The target was a nucleotidyltransferase domain-containing protein from Chloroflexota. Its binding site combined a helical face bearing aromatic side chains, strands rich in acidic residues, and neighboring loops.

Target sequence: MGSNPWVEFDVSACRAYLQARQEQRHQAREQRRRAALRAVRAAACSILPRFPGIRRAYLFGSVLRPGAMRASSDVDVAIEGELSAESYFALWRELERAAAGWLIDLVELDRNPRLAARVRETGELIYERSDSDAESRHCG

The binder was a 116-residue nanobody with this starting sequence: QLQLVESGGGLVQAGGSMRLSCAASGSYIVLYMGWHRQAPGKQRELVAAIARSKIYYDDSVKGRFTISRDNTKNTVYLQMNSLKVEDTAVYYCARRFKGYSGGLYWGQGTQVTVSS

Modelled complex:
């Protein structure tokens, strides 16, 4: 069965094709975004308890906005707490190693009050250390 | 497209000083800037790094080396004072950029040789 080169251009069929391709691209971006969320939530849960200076951690930025995440995007992670330089770099390496190939932009909130206010209001809490001896973390 | 251009290496006597520079092309937000070194037959090791407001130094260079940056020139520097023969290595600039795919981007390296 061969194609018929004399078939007239169908505007409705072309529009449907372009709409289907656009929808596939949106779905692919959403699949990547959801995969990033799962990977970083899991990484934070396994790793942050080993860093006692951290009180809370959040996701923020494009990972939380439908349709905003590109293949080249890094994942924005914010932390509240005090870390030495050595612990900061160790945490960053461990998070990226555990995050299934996602790159992490690790931001400290204690010295950035404007960003901290925005992140606390619109971010997703993914870790919170308990003050009790029995429970020292929250994985959300 | 993205290129890192290192400069400033060469030969210096023990006790001397030297400054390395690493300029990057393009307008990218920089998340990490680091200097690594590799002596003959050794693995590449981190010497100094800046990420956000954090600055790291390897214990072997603390107090002698200073990493700094000039964001208007998209350039990172390594000031090396009180150089020792064991500082002899190829020094590599490494960077990570926000929103740019891939891991660390490396320069070609610059030789630093410290003679006794």
């Amino acid at each position: 069965m061969g194609s018929n080169p004399w078939v007239e251009f169908d505007v409705s069929a072309c529009r449907a094709y372009l709409q289907a391709r656009q929808e596939q691209r949106h779905q692919a971006r959403e699949q990547r975004r959801r995969a990033a969320l799962r990977a970083v939530r899991a990484a934070a849960c396994s790793i942050l308890p080993r860093f006692p200076g951290i009180r809370r951690a959040y996701l923020f930025g494009s990972v939380l906005r439908p349709g905003a995440m590109r293949a080249s995007s890094d994942v924005d992670v914010a932390i509240e707490g005090e870390l030495s330089a050595e612990s900061y770099f160790a945490l960053w390496r461990e998070l990226e190693r555990a995050a299934a190939g996602w790159l992490i932009d690790l931001v400290e909130l204690d010295r950035n009050p404007r960003l901290a206010a925005r992140v606390r209001e619109t971010g997703e809490l993914i870790y919170e250390r308990s003050d009790s001896d029995a429970e020292s973390r929250h994985c959300g | 497209q993205l290129q890192l251009v290192e400069s400033g290496g060469g030969l210096v006597q023990a006790g001397g000083s030297m400054r390395l520079s690493c300029a990057a092309s393009g307008s990218y937000i920089v998340l990490y800037m680091g200097w690594h070194r590799q002596a003959p037959g050794k693995q590449r090791e981190l010497v100094a790094a800046i990420a956000r407001s954090k600055i790291y130094y390897d214990d072997s260079v603390k107090g002698r080396f200073t990493i700094s940056r000039d964001n208007t020139k998209n350039t990172v520097y390594l000031q090396m004072n009180s150089l020792k023969v064991e500082d002899t290595a190829v020094y590599y600039c490494a960077r990570r950029f926000k929103g740019y795919s891939g891991g660390l981007y490396w320069g070609q390296g610059t030789q630093v040789t410290v003679s006794s």

Each variant was built on the best design so far, called the working design. Numbering is sequential along each chain and follows no antibody scheme. All structures and binding effects described here were predicted by computation rather than measured.

## Design 1: L31->I

With L31->I, the nanobody was predicted to bind about as tightly as before. In CDR1, leucine had packed against target W92 and D105, whereas isoleucine kept only the D105 contact, apparently at little cost. The starting sequence remained the working design.

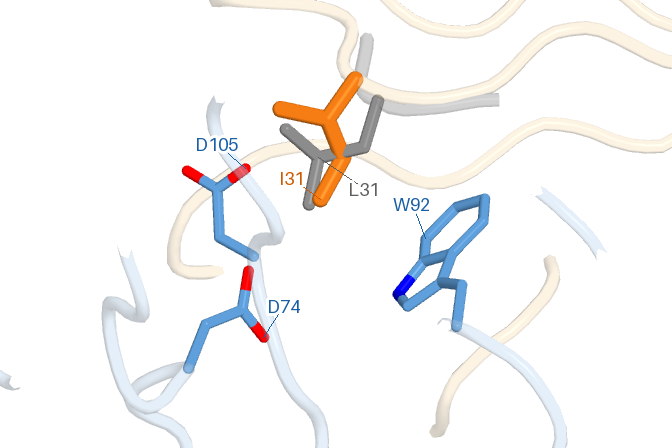
L31->I near target D74, W92 and D105, with the old side chain gray, the new one orange and target residues blue. The close-ups each come from a single predicted structure, whose polar contacts are dashed; the text counts only contacts that most of the models share.

## Design 2: L31->G/S101->K

Engineered into the working design, L31->G/S101->K loosened predicted binding. Glycine removed the side chain that had met target W92 and D105, while S101 in CDR3 had only grazed target S72. The variant could not be placed reliably on the target, so its contacts were unknown.

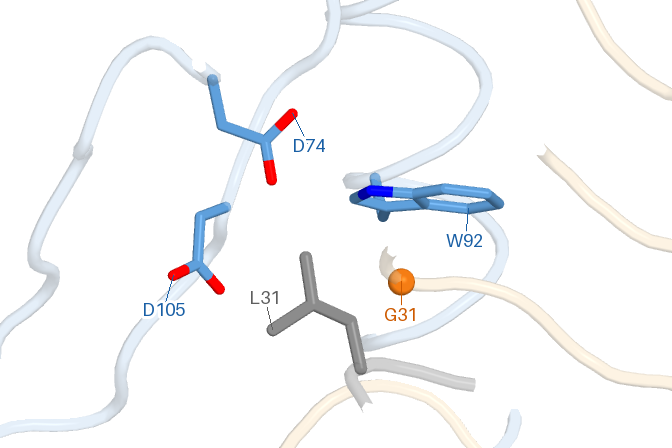
L31->G beside target D74, W92 and D105.

## Design 3: Y32->Q/A51->M

Variant Y32->Q/A51->M was computed to have lower affinity. Y32 in CDR1 and A51 in CDR2 had both rested against target F89 and W92. Losing an aromatic partner for those rings may have hurt, but no dependable structure emerged, and neither substitution was tried alone.

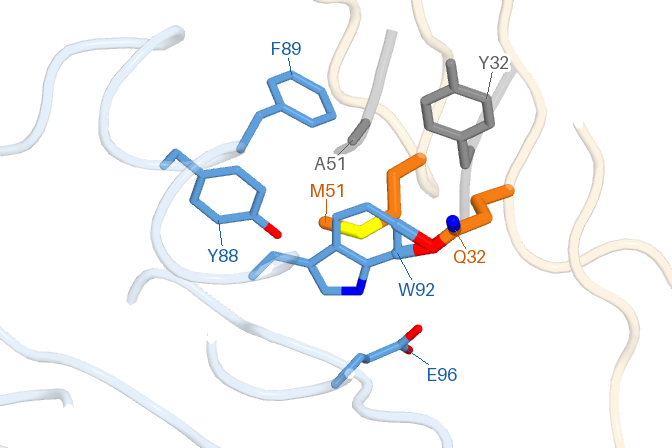
Y32->Q/A51->M among target Y88, F89, W92 and E96.

## Design 4: S53->A/R96->S

With S53->A/R96->S, the nanobody was expected to bind more loosely. S53 in CDR2 had scarcely reached target E108, but R96 in CDR3 had lain against target W92 and formed a salt bridge with target E96. Serine offered neither that reach nor the charge, a plausible cost, although the new arrangement was uncertain.

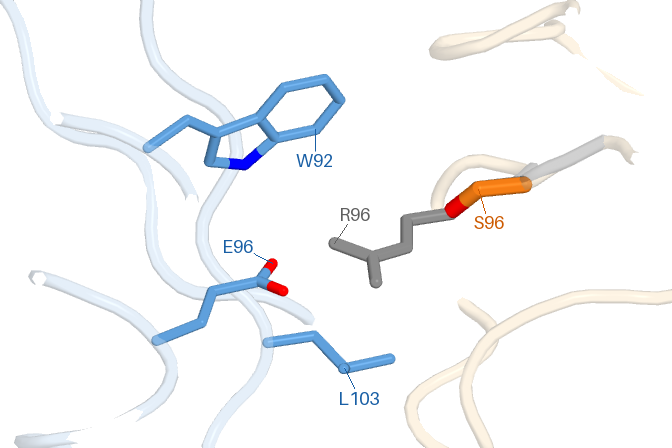
R96->S overlaid on the working design's pose, with target W92, E96 and L103.

## Design 5: R96->P/G102->L

Introducing R96->P/G102->L weakened modelled binding. Proline could not replace arginine's salt bridge to target E96, and leucine added bulk where G102 had brushed target L103. Both could also have restricted the CDR3 backbone, but there was no trustworthy structure to check.

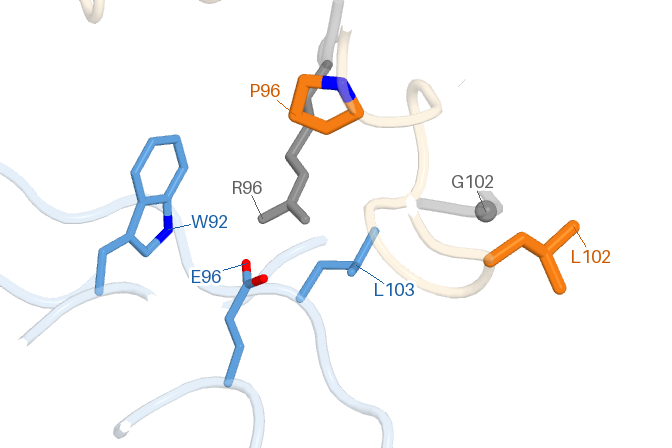
R96->P/G102->L overlaid on the working design's pose, with target W92, E96 and L103.

## Design 6: A49->F/K54->L

Variant A49->F/K54->L was predicted to lower affinity sharply and had no reliable binding arrangement. K54 in CDR2 had hydrogen-bonded to the target's L83 backbone, packed against its A85, Y88 and F89, and paired with its E108. Leucine could make neither polar interaction. Phenylalanine may also have crowded target F89, where the binder's small A49 had fitted.

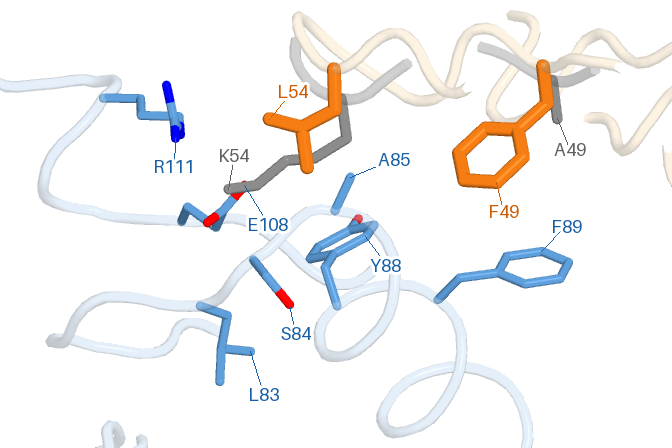
A49->F/K54->L near target L83, A85, Y88, F89 and E108.

## Design 7: I50->Y/R96->Y

With I50->Y/R96->Y, predicted binding was looser. I50 in CDR2 had made only marginal contact with target F89, and replacing R96 again removed the charge facing target E96. The new contacts were unresolved. Three unfavorable replacements suggested that this arginine mattered, though each came with a second substitution.

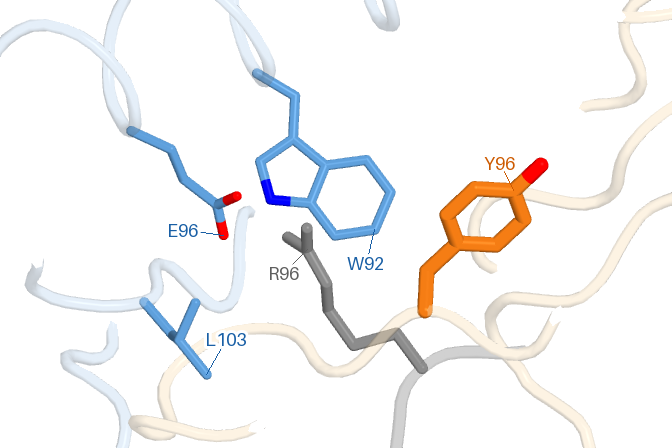
R96->Y overlaid on the working design's pose, with target W92, E96 and L103.

## Design 8: A51->T/Y56->R

Built into the working design, A51->T/Y56->R greatly weakened computed binding. A51 had touched target F89 and W92, and Y56, also in CDR2, had leaned on target E86 and F89. More polar side chains may have suited this aromatic patch poorly, but the modelled complex was too uncertain to show how.

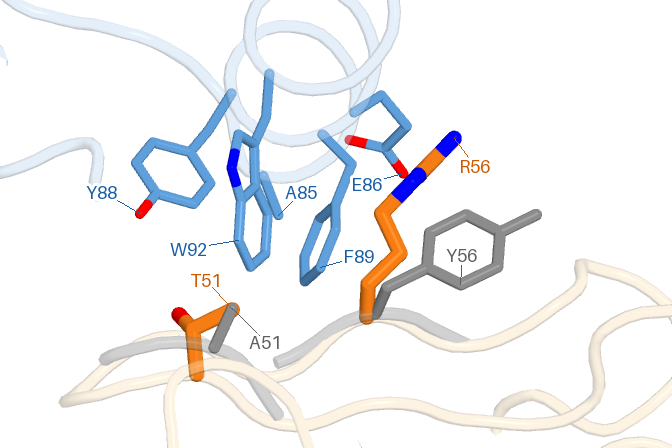
A51->T/Y56->R overlaid on the working design's pose, with target E86, Y88, F89 and W92.

## Design 9: K54->T

Variant K54->T was predicted to lose affinity, this time isolating the lysine's contribution. No convincing placement was found, but a short, uncharged threonine probably could not link the target's L83 backbone and E108 as lysine had.

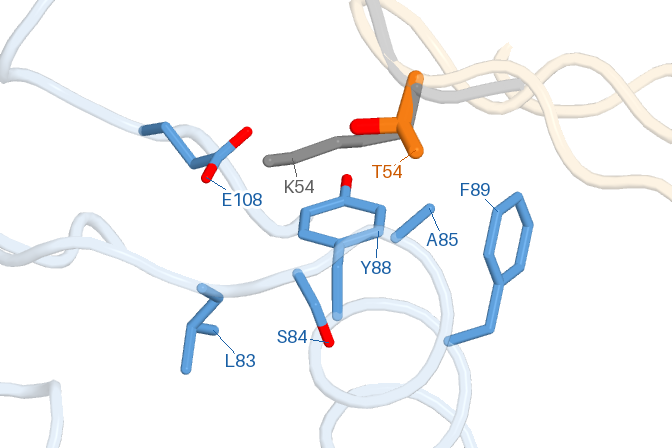
K54->T overlaid on the working design's pose, with target L83, A85, Y88, F89 and E108.

## Design 10: L31->F/Y56->D

With L31->F/Y56->D, the nanobody was expected to bind much like the working design. F31 retained target W92 but lost D105, and D56 retained target F89 but lost E86. Both binder positions thus seemed tolerant, with 56 accepting even a charge in this pairing. The starting sequence stayed in place.

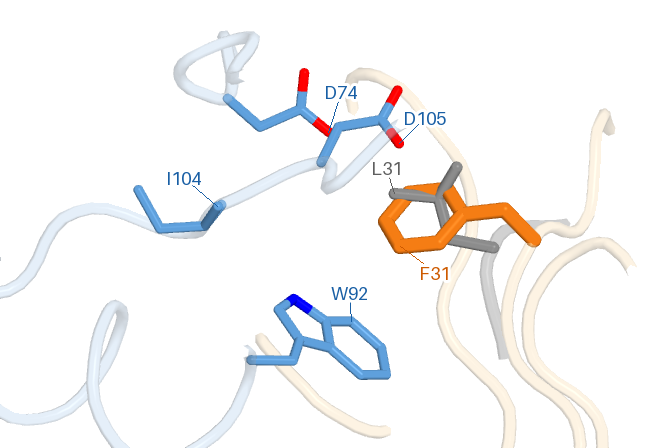
L31->F beside target D74, W92, I104 and D105.

## Design 11: L31->I/A51->L

Engineered into the working design, L31->I/A51->L tightened predicted binding. I31 again gave up target W92 and kept D105. L51 preserved alanine's contacts with target F89 and W92 and also reached Y88. Because L31->I alone had been neutral, the gain probably came from leucine filling the aromatic patch more fully. Both substitutions were carried forward.

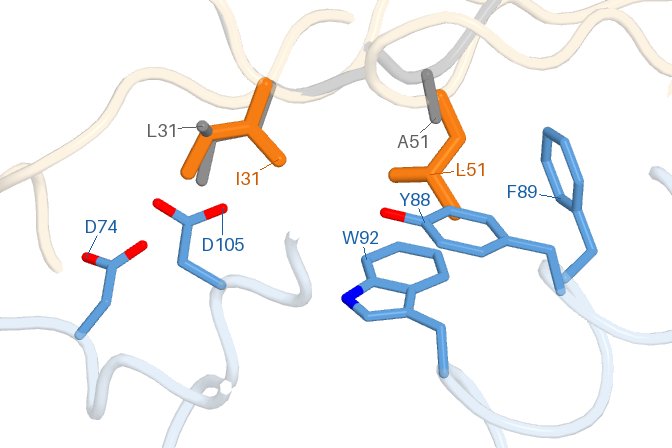
L31->I/A51->L among target D74, Y88, F89, W92 and D105.

## Design 12: S53->K/S101->L

Variant S53->K/S101->L had far lower computed affinity and was set aside. In the working design, S53 had skimmed target E108, and S101 had sat against target S72. Either larger side chain might have been hard to accommodate, but without a credible structure the cause remained open.

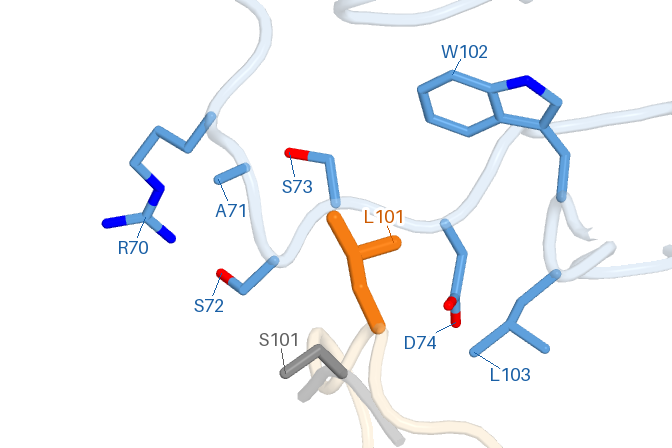
S101->L near target A71, S72, D74 and L103.

## Design 13: Y100->W/S101->K

With Y100->W/S101->K, the nanobody was predicted to bind more tightly. W100, like tyrosine, only grazed target S72 and L103, and K101 kept serine's contact with S72, so the contacts did not explain the gain. Neither CDR3 substitution could be credited alone, and S101->K had earlier appeared in an unfavorable pair with L31->G. Both entered the working design.

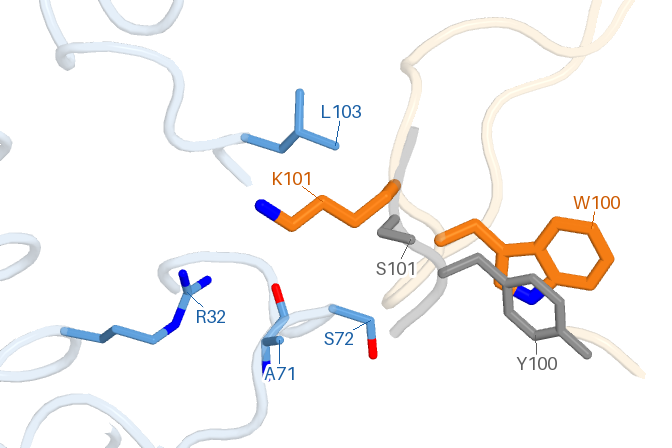
Y100->W/S101->K near target R32, A71, S72 and L103.

## Design 14: Y32->R/I55->F

Introducing Y32->R/I55->F loosened modelled binding severely, and the pair was dropped. Y32 had packed against target F89 and W92, whereas I55 in CDR2 had hardly met target A85 and F89. The new interface was undetermined. As in design 3, losing the tyrosine ring was a plausible but unisolated cause.

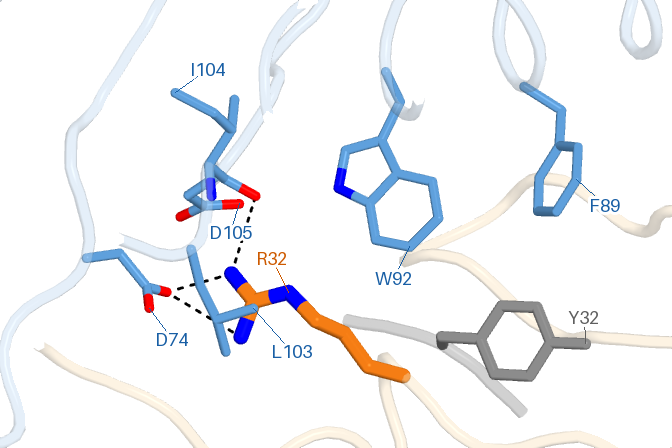
Y32->R among target D74, F89, W92 and D105.

## Design 15: Y56->L

Variant Y56->L was predicted to enhance affinity and became the working design. By this stage tyrosine had contacted only target F89, while leucine met both E86 and F89. Binder R96 also regained its packing against target W92. A compact hydrophobic side chain may have let the surfaces settle together better.

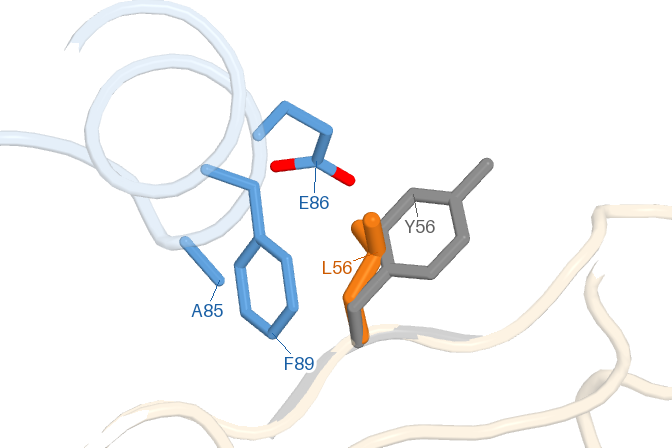
Y56->L beside target A85, E86 and F89.

## Design 16: L56->W

With L56->W, the nanobody was expected to bind more loosely, so leucine stayed. Tryptophan still touched target E86 and F89, but a hydrogen bond from binder S53 to target R111 disappeared. The bulky ring may have shifted CDR2, preserving its own contacts at a neighbor's expense.

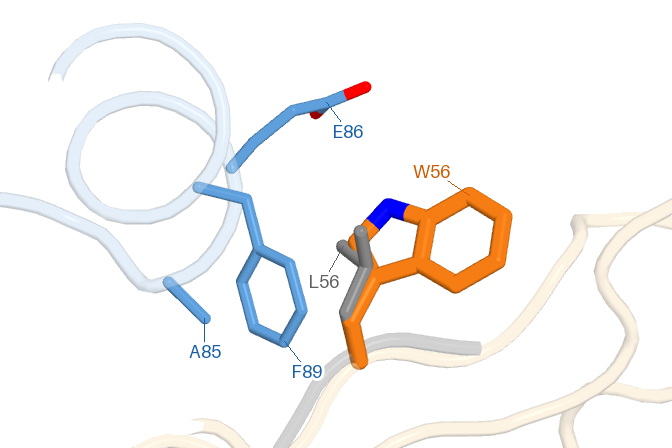
L56->W beside target A85, E86 and F89.

## The best design

Design 15, carrying L31->I/A51->L/Y56->L/Y100->W/S101->K, ranked highest. Its predicted binding was far better than that of the starting sequence, and its interface was modelled with confidence.

Final sequence: QLQLVESGGGLVQAGGSMRLSCAASGSYIVIYMGWHRQAPGKQRELVAAILRSKILYDDSVKGRFTISRDNTKNTVYLQMNSLKVEDTAVYYCARRFKGWKGGLYWGQGTQVTVSS

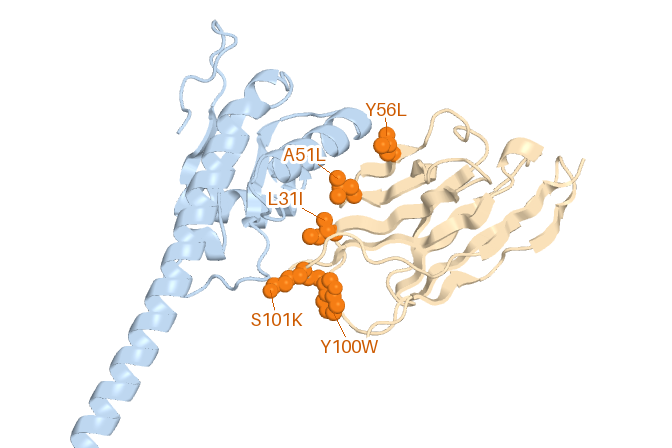
The final complex, with the target pale blue, the binder pale orange and side chains that differ from the start as orange spheres.

## What this target wanted

The predictions favored hydrophobic coverage of target Y88, F89 and W92, supplied by the binder's aromatic Y32, small A49 and leucines at 51 and 56. Binder position 31 tolerated several hydrophobic side chains.

Around that patch, they favored positive charges facing the target's acids. In the final model, binder R52 paired with target D105, K54 with E108, framework K62 with E86, R96 with E96, and K98 with D76 and D105. Of these, only K54 was tested alone. Hydrogen bonds joined binder S53 to target R111 and the binder's G99 backbone to target S72 and D74, and binder W100 and K101 were favored as a pair.

The clearest changes to avoid were shortening K54 to threonine and enlarging L56 to tryptophan. Less directly, the paired substitutions argued against replacing Y32, S53 or R96, or putting glycine at 31.